The target is sigma-70 region 2 from Cyanophyceae.

Target sequence: MNTPVKQNVKLETLKLFQEYEKNPKTRLRNKILELNFGLVRREAHHWVHQCPESYEDLVQVGSLGLIRAIERFSIGKGHAFSSFAIPYIRGEIQHYLREKNIQFVFPDAG

Starting nanobody, numbered sequentially along the chain like the target: DVQLQASGGGSVQAGGSLRLSCVASQNISDFYLVGWYRQVPGSQRERVALIIIKFMFYAGSVEGRFTISRDNAKNSIYLQMNNLKPEDSAVYYCRAFTDGSYWGQGTQVTVSS

This is the structural model for those sequences.
Amino acid sequence: MNTPVKQNVKLETLKLFQEYEKNPKTRLRNKILELNFGLVRREAHHWVHQCPESYEDLVQVGSLGLIRAIERFSIGKGHAFSSFAIPYIRGEIQHYLREKNIQFVFPDAG
Amino acid sequence: DVQLQASGGGSVQAGGSLRLSCVASQNISDFYLVGWYRQVPGSQRERVALIIIKFMFYAGSVEGRFTISRDNAKNSIYLQMNNLKPEDSAVYYCRAFTDGSYWGQGTQVTVSS
């Protein structure tokens, strides 16, 4: 879609986190999730080629990870939200795959 | 705790349509994930359609034929099922998720050829 929209997402996300830290309403959490949903899509797309699970199931699981990241993120800790969130998204997907007893193909170094 | 009540199942000839409804016992506007799943005897429960926030996702086998929607004012989740096939016969379950997963009781859909 539009590349310039990416900078607006970062600025709006920061504004929402400033509000969220003061008053952590679910509506604000969901708005942050909406604006950053691309992170979930990217992780799900990466994993769908490495397992038998559907893209949509991976998206569902990754969304829980993004929610967890939103609930734990702090503005003043020196991390960009995207860098903070990716391990949460990836971790939920990996946990799901382990619970399904799905064998992974992991490159050992690379 | 949230209770979900699914309805709208029944018998229909192939090519027909059905609309499933799921009513929540309380406000579901906070529920970031709602969806429909189905289970055929002898198989695992599979995802049919989801809404995550405003994004909609469908199983490949139903894409273009089924439409999921929600009405937060009515605390309801819907599945419009068009051009039904015998392979769509299953018990359909609705789900809502926020801090935990809540499931409705199933509603049977039977599509005859």
């Amino acid at each position: 879609m539009n590349t310039p929209v990416k900078q607006n997402v970062k600025l709006e996300t920061l504004k929402l986190f400033q509000e969220y830290e003061k008053n952590p309403k679910t509506r604000l959490r969901n708005k942050i999730l909406e604006l950053n949903f691309g992170l979930v899509r990217r992780e799900a797309h990466h994993w769908v080629h490495q397992c038998p699970e559907s893209y949509e199931d991976l998206v569902q699981v990754g969304s829980l990870g993004l929610i967890r990241a939103i609930e734990r993120f702090s503005i003043g800790k020196g991390h960009a939200f995207s860098s903070f969130a990716i391990p949460y998204i990836r971790g939920e997907i990996q946990h799901y795959l382990r619970e399904k007893n799905i064998q992974f193909v992991f490159p050992d170094a690379g | 705790d949230v209770q979900l009540q699914a309805s709208g199942g029944g018998s229909v000839q192939a090519g027909g349509s059905l609309r499933l409804s799921c009513v929540a016992s309380q406000n579901i506007s906070d529920f970031y994930l709602v969806g429909w799943y189905r289970q055929v005897p002898g198989s695992q429960r599979e995802r049919v359609a989801l809404i995550i926030i405003k994004f909609m996702f469908y199983a490949g086998s139903v894409e273009g034929r089924f439409t999921i929607s929600r009405d937060n004012a009515k605390n309801s989740i819907y599945l419009q099922m068009n051009n039904l096939k015998p392979e769509d016969s299953a018990v359909y379950y609705c789900r809502a998720f926020t801090d935990g997963s809540y499931w409705g009781q199933g509603t049977q859909v039977t599509v005859s050829s």

All structures and binding outcomes described here come from computation, not from measurement.

Trial 1 mutates the binder from Y to F at position 32, in CDR1, and from T to L at position 98, in CDR3. Y32 rests against the target's L33 and I67, while T98 only grazes target R29. The pair is predicted to bind better, and this design becomes the incumbent. F32 keeps the old contacts and adds target L64, while L98 lies against target T26 and makes a backbone hydrogen bond to R29. A ring without a hydroxyl plausibly suits this patch of leucines and isoleucine, though either mutation could account for the gain.

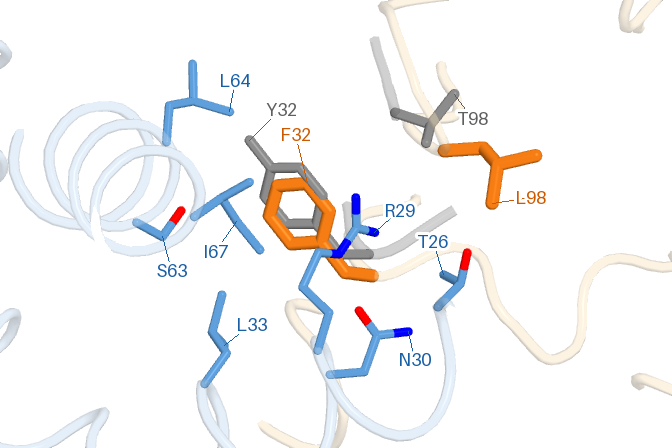
Y to F at position 32 and T to L at position 98 near target T26, R29, L33, L64 and I67, with old side chains gray, new ones orange and target residues blue. Throughout, dashed lines are the polar contacts of just the one model drawn; the text goes by what most predictions agree on, which may be fewer bonds.

Trial 2 changes F to Y at position 31, in CDR1, and L to W at position 98. F31 just brushes target N30, and L98 has its new contacts with T26 and R29. Predicted affinity is much lower. Y31 finds no stable partner, W98 retains T26 but loses the bond to R29, and binder F32 comes off target L33. The bulky indole may disturb how the neighboring loops sit.

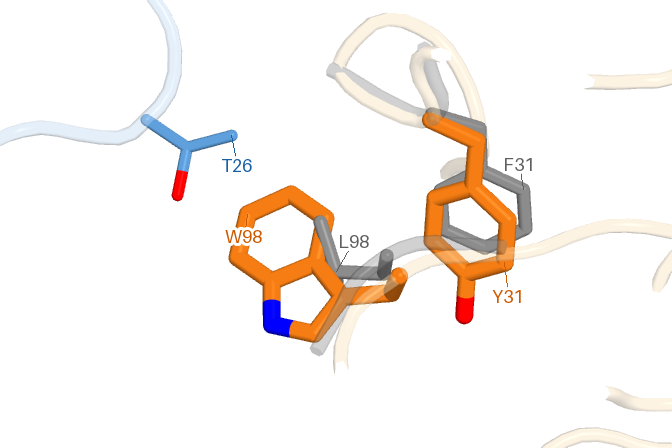
L to W at position 98 and F to Y at position 31, with target T26.

Trial 3 tries I to L at position 53, in CDR2, and L to V at position 98. I53 nestles against target N30, L33 and E34, while L98 touches T26 and R29. The design comes out behind in the prediction. L53 touches the same residues as before, and V98 keeps the backbone bond but gives up T26. The shorter reach of valine may matter, as may the altered branching at 53.

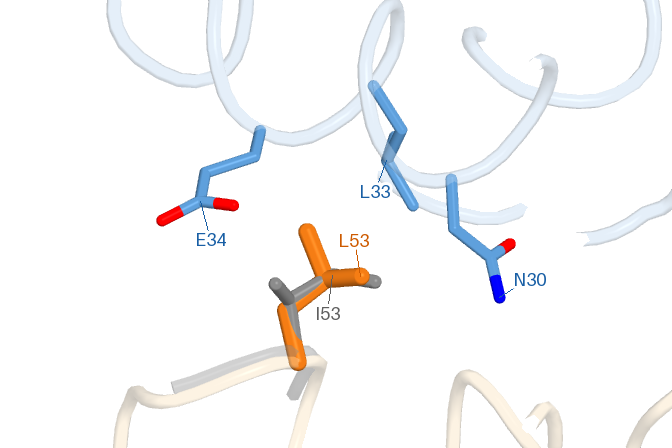
I to L at position 53, with target N30, L33 and E34.

Trial 4 makes two CDR2 mutations, F to V at position 55 and F to R at position 57. F55 lies against target E34, F37 and R41, and F57 against F37, E56 and V59. The variant is predicted to bind far worse. No reliable placement on the target emerges, so there are no new contacts to read. Removing both rings around target F37 probably takes away an important anchor.

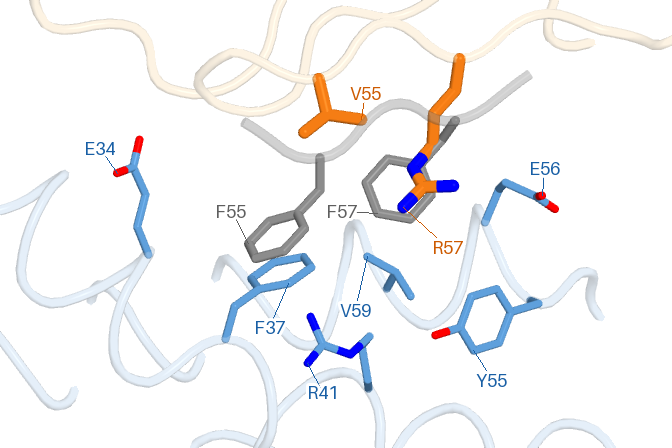
F to R at position 57 and F to V at position 55, with target E34, F37, R41, E56 and V59.

Trial 5 introduces L to M at position 33, in CDR1, and F to H at position 55. The binder's L33 hardly reaches target Q60, and F55 sits among E34, F37 and R41. Predicted affinity is much higher, and both mutations enter the incumbent. M33 settles against target Q60 and L64. H55 still rests on E34 and F37, and now hydrogen bonds to E34 and R41. Histidine seems well matched to a site that offers an aromatic neighbor alongside charged groups, while flexible methionine may fill space that leucine left open. Their separate contributions are unknown.

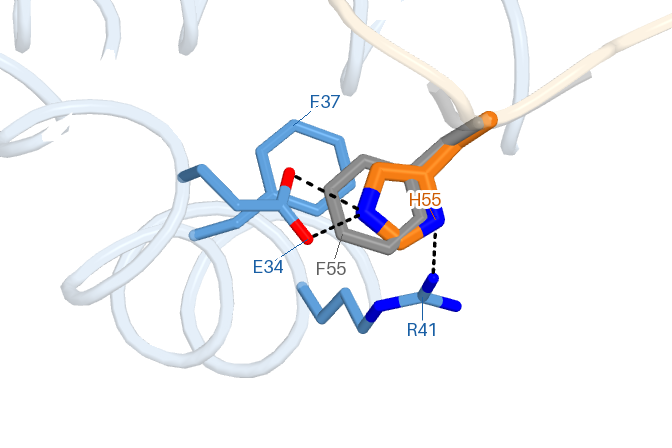
F to H at position 55, with target E34, F37 and R41.

Trial 6 combines S to R at position 29, D to L at position 30, L to F at position 50 and L to G at position 98. In CDR1, S29 skims target N30, while D30 hydrogen bonds to target T26 and, through the backbone, to N30. L50 in CDR2 leans on target Q60, and L98 meets T26 and R29. The combination ranks lower. The binder's new R29 makes a backbone bond to target N30 and F50 adds target E56. However, L30 trades the aspartate's bonds for a backbone bond to target R29, and G98 is left with almost no contact. Those losses may outweigh the additions.

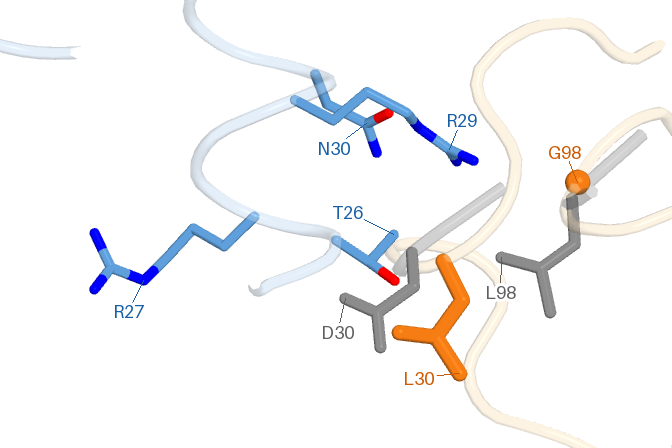
D to L at position 30 and L to G at position 98, with target T26, R27, R29 and N30.

Trial 7 pairs Y to N at position 58, in CDR2, with F to L at position 97, in CDR3. Y58 has only a glancing contact with target E56, and F97 covers target L64. Together they are predicted to be very harmful. N58 gains backbone bonds to E56 and Q60, but L97 moves to target I67, and binder F32 and M33 both lose L64. The ring at 97 may help hold this hydrophobic cluster together.

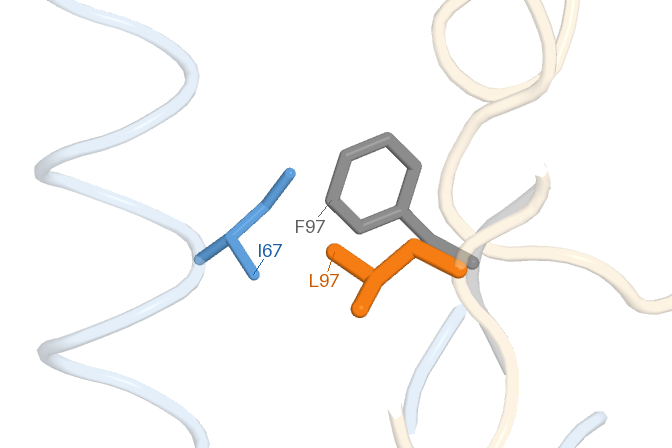
F to L at position 97 near target I67, with the old binder laid onto the new pose.

Trial 8 changes D to E at position 30 and Y to A at position 58. D30 both rests on and bonds to target T26, with a backbone bond to N30, while Y58 is at the fringe of E56. The prediction puts this design behind. E30 keeps the hydrogen bonds but no longer nestles against T26, and A58 remains marginal. The longer acid may fit less snugly, or the tyrosine may support the nanobody's own structure.

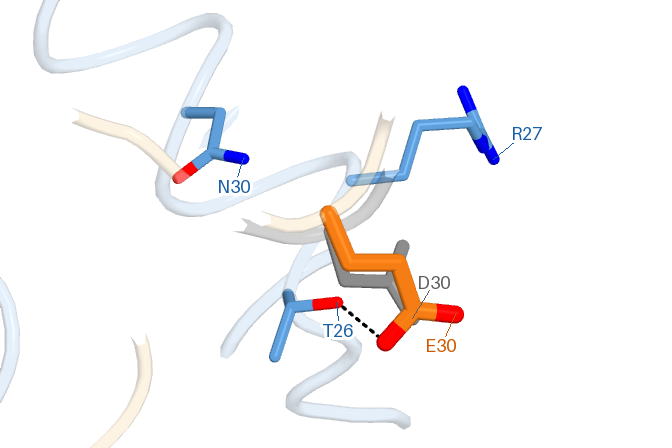
D to E at position 30, with target T26, R27 and N30.

Trial 9 brings F to G at position 31, F to I at position 32, L to F at position 50 and F to L at position 57. F31 is barely engaged, F32 lies on target L33, L64 and I67, L50 on Q60, and F57 on F37, E56 and V59. The result ranks far lower. G31 and F50 leave their contacts unchanged. I32 picks up target R29 and N30 but loses L64, L57 exchanges F37 for Q60, and binder D30 loses its bond to T26. Smaller aliphatic side chains seem to be poor substitutes for these rings.

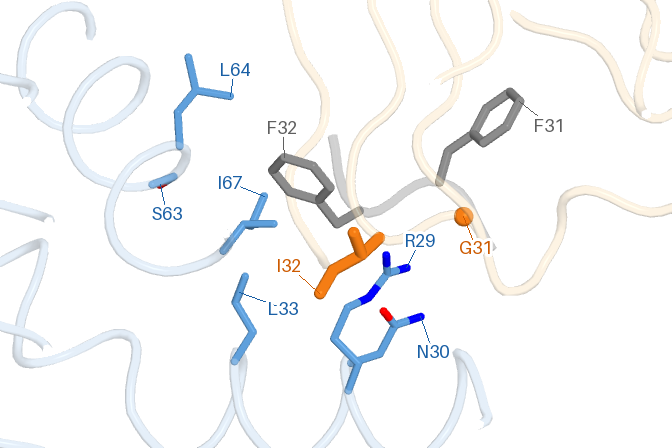
F to I at position 32 and F to G at position 31, with target R29, N30, L33, L64 and I67.

Trial 10 tests D to E at position 30, I to M at position 53, F to Y at position 97 and L to M at position 98. D30 and L98 both touch target T26, I53 meets N30, L33 and E34, and F97 covers L64. Predicted affinity is far lower. M53 and Y97 keep the same partners, but E30 lacks the hydrogen bond to T26, M98 lets go of T26, and binder I52 loses target S63. A looser hold on T26 is one possible cause.

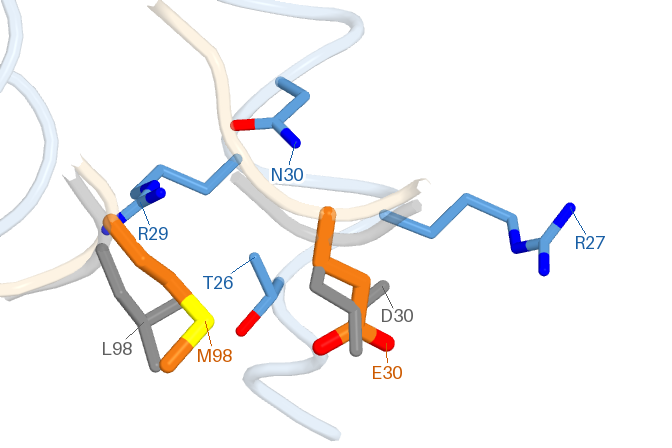
D to E at position 30 and L to M at position 98, with target T26, R27, R29 and N30.

Trial 11 mutates M to H at position 33 and K to F at position 54, in CDR2. M33 spans target Q60 and L64, and K54 forms a salt bridge with target E34. The design is predicted to bind much worse. H33 reaches only Q60, F54 has no lasting contact, and binder F57 slips off target F37. The swap puts a polar ring near a leucine and a nonpolar one near an acid, and either mismatch could be costly.

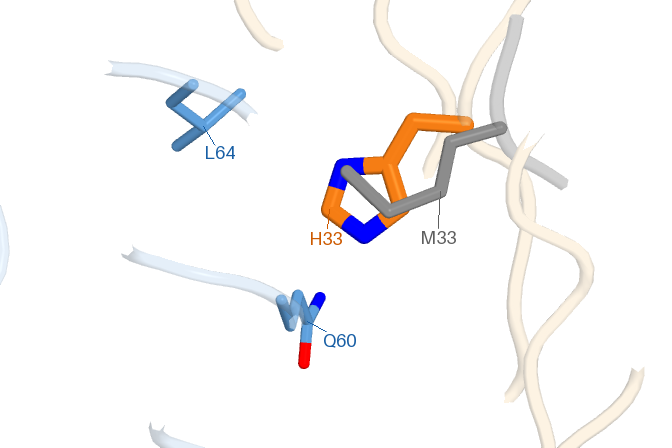
M to H at position 33, with target Q60 and L64.

Trial 12 combines two mutations seen earlier, I to L at position 53 and F to Y at position 97. The original residues lie on target N30, L33 and E34 and on target L64, respectively. The pair ranks lower. Both replacements keep their partners, and binder D30 shifts its packing from target T26 to R27. The contacts offer no clear explanation.

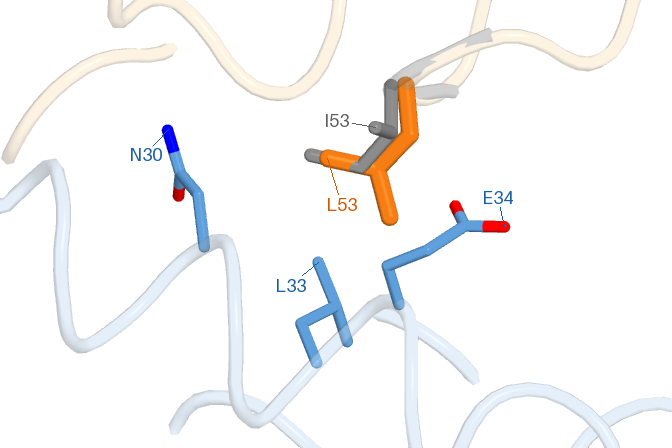
I to L at position 53, with target N30, L33 and E34.

Trial 13 tries D to Y at position 30 and D to E at position 99, in CDR3. D30 bonds to target T26 and N30, whereas D99 scarcely touches target R29. This design comes out far behind in the prediction. Y30 spreads over T26 and R27 and keeps the backbone bond to N30, but loses the hydrogen bond to T26, while E99 finds no steady partner. Extra bulk apparently cannot replace the fit of the short aspartate.

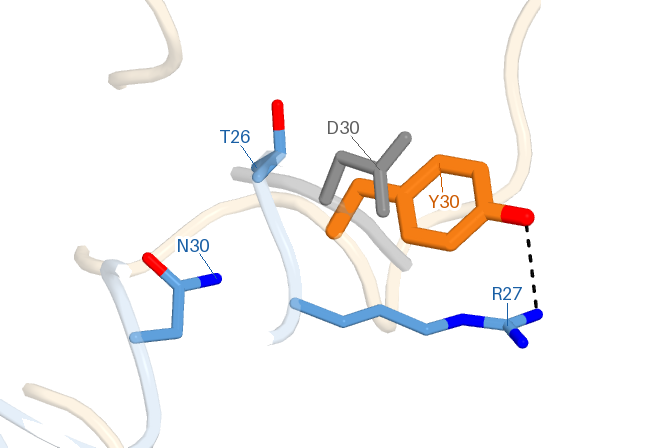
D to Y at position 30, with target T26, R27 and N30.

Trial 14 makes the mutations S to E at position 29, K to S at position 54, M to I at position 56 and D to Y at position 99. S29 and D99 lightly brush target N30 and R29, respectively, K54 has its salt bridge with E34, and M56 in CDR2 has no regular contact. The set is predicted to be helpful, and all four pass into the incumbent. E29 makes a backbone bond to target N30, S54 hydrogen bonds to E34, I56 stays unengaged, and Y99 rests against target E71. Binder D30 also gains a backbone bond to target R29. The salt bridge thus seems dispensable when a polar partner for E34 remains, and a neutral ring may suit E71 better than an acid does. No single mutation can be credited.

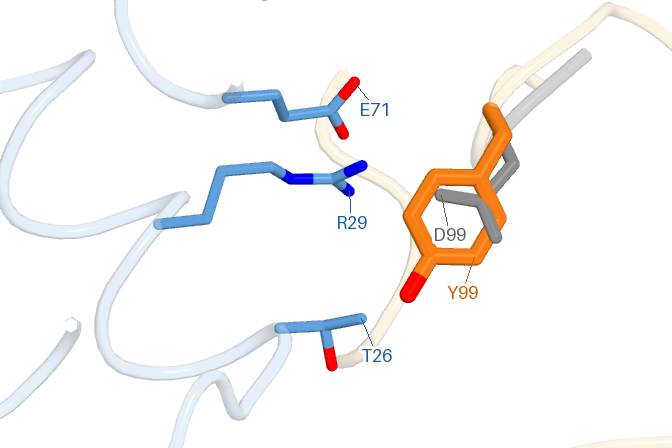
D to Y at position 99, with target T26, R29 and E71.

Trial 15 changes F to I at position 32 and Y to H at position 99. F32 by now touches target R29, L33, S63, L64 and I67, and Y99 lies on E71. Predicted affinity is much lower. H99 hydrogen bonds to E71, but I32 holds only R29 and I67, and binder E29 and D30 lose their backbone bonds to target N30. As in trial 9, isoleucine fails to reach L64, suggesting that this patch needs a broad ring.

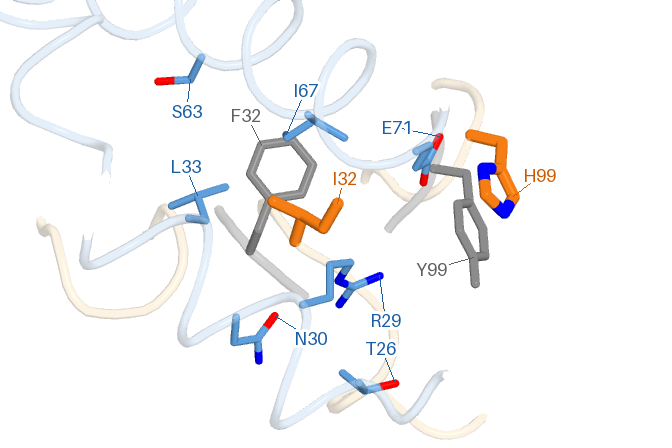
F to I at position 32 and Y to H at position 99, with target R29, L33, S63, I67 and E71.

Trial 16 introduces E to K at position 29, F to N at positions 31 and 32, and F to R at position 57. E29 bonds to target N30, F31 grazes it, F32 fills the patch around L64 and I67, and F57 lies on F37, E56 and V59. The variant is predicted to bind far worse. The nanobody shifts, with N31 reaching target Q60 and L64 and R57 forming a salt bridge to E56. K29 and N32 make little or no contact, and binder D30 loses its hydrogen bonds. The new polar pairings probably cannot repay the lost aromatic packing.

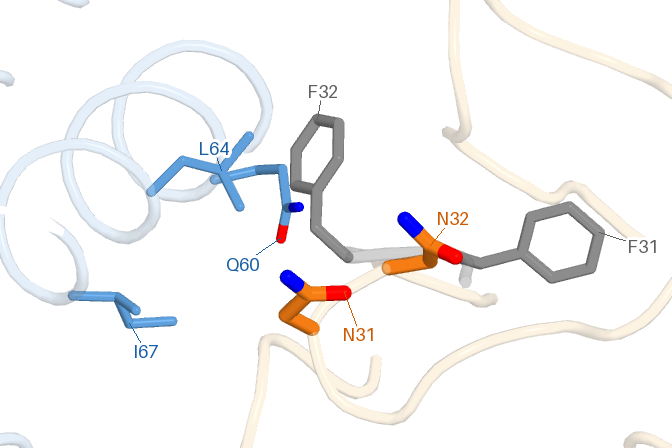
F to N at positions 32 and 31 near target Q60, L64 and I67, with the old binder laid onto the new pose.

Trial 17 combines D to S at position 30, L to Y at position 50, H to W at position 55 and L to Q at position 98. D30 bonds to target T26, R29 and N30, L50 leans on Q60, H55 bonds to E34 and R41, and L98 has a backbone bond to R29. The design ranks far lower, and the nanobody takes a different pose. S30 and Q98 disengage, Y50 stays on Q60, and W55 lies on target L33 and E34 without the histidine's bonds. Losing polar anchors at separate sites may be what lets the binder move.

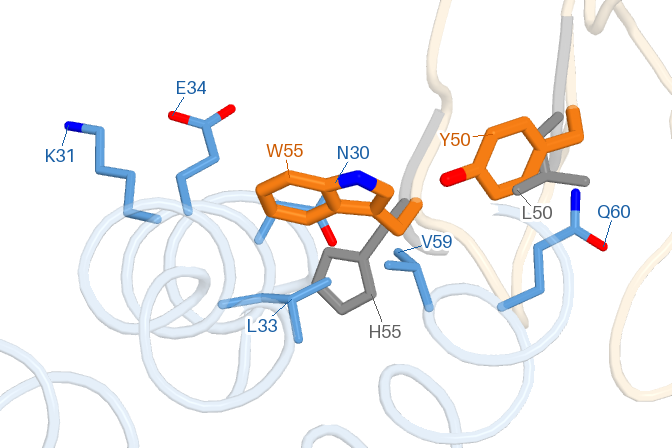
H to W at position 55 and L to Y at position 50 near target L33, E34, V59 and Q60, with the old binder laid onto the new pose.

The best design overall is the incumbent from trial 14, which also carries the mutations of trials 1 and 5. It is predicted to bind far better than the starting nanobody, with a confidently modelled interface.

Final sequence: DVQLQASGGGSVQAGGSLRLSCVASQNIEDFFMVGWYRQVPGSQRERVALIIISHIFYAGSVEGRFTISRDNAKNSIYLQMNNLKPEDSAVYYCRAFLYGSYWGQGTQVTVSS

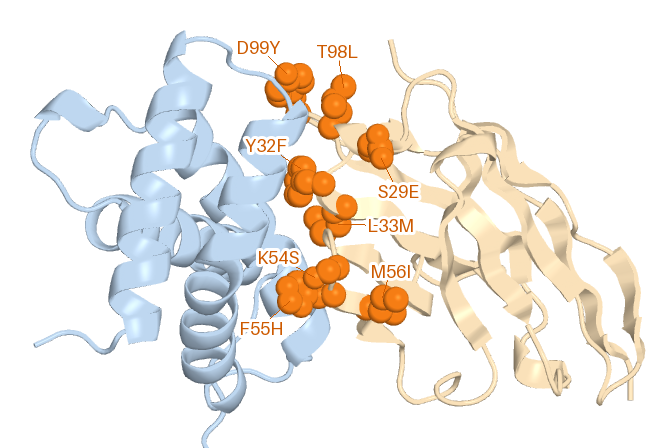
The whole final complex, with the target pale blue, the binder pale orange and side chains that differ from the start as orange spheres.

On this target, the predictions favor a binder that covers two hydrophobic areas and makes well-fitted polar contacts around them. The area around target L33, L64 and I67 is best served by phenylalanines at binder positions 32 and 97, a methionine at 33 that also reaches Q60, and isoleucine at 53. Around target F37, the favored arrangement is I52, a phenylalanine at 57, and a histidine at 55 that can also bond to E34 and R41.

At the edges, the predictions favor a short aspartate at binder position 30 for target T26, leucine at 98 beside target R29, a polar residue at 54 for E34, and tyrosine at 99 against E71. Target Q60 is met by the binder's L50 and framework Y37, and target S54, E56 and D57 by framework R47, although neither framework residue is varied here.

The changes to avoid are replacing the rings at 32, 57 or 97 with smaller or more polar side chains, replacing D30, and putting tryptophan at 55 or 98. Since mutations always come in groups, these preferences are inferences, but an added hydrogen bond or salt bridge repeatedly fails to rescue predicted affinity when the hydrophobic packing is lost.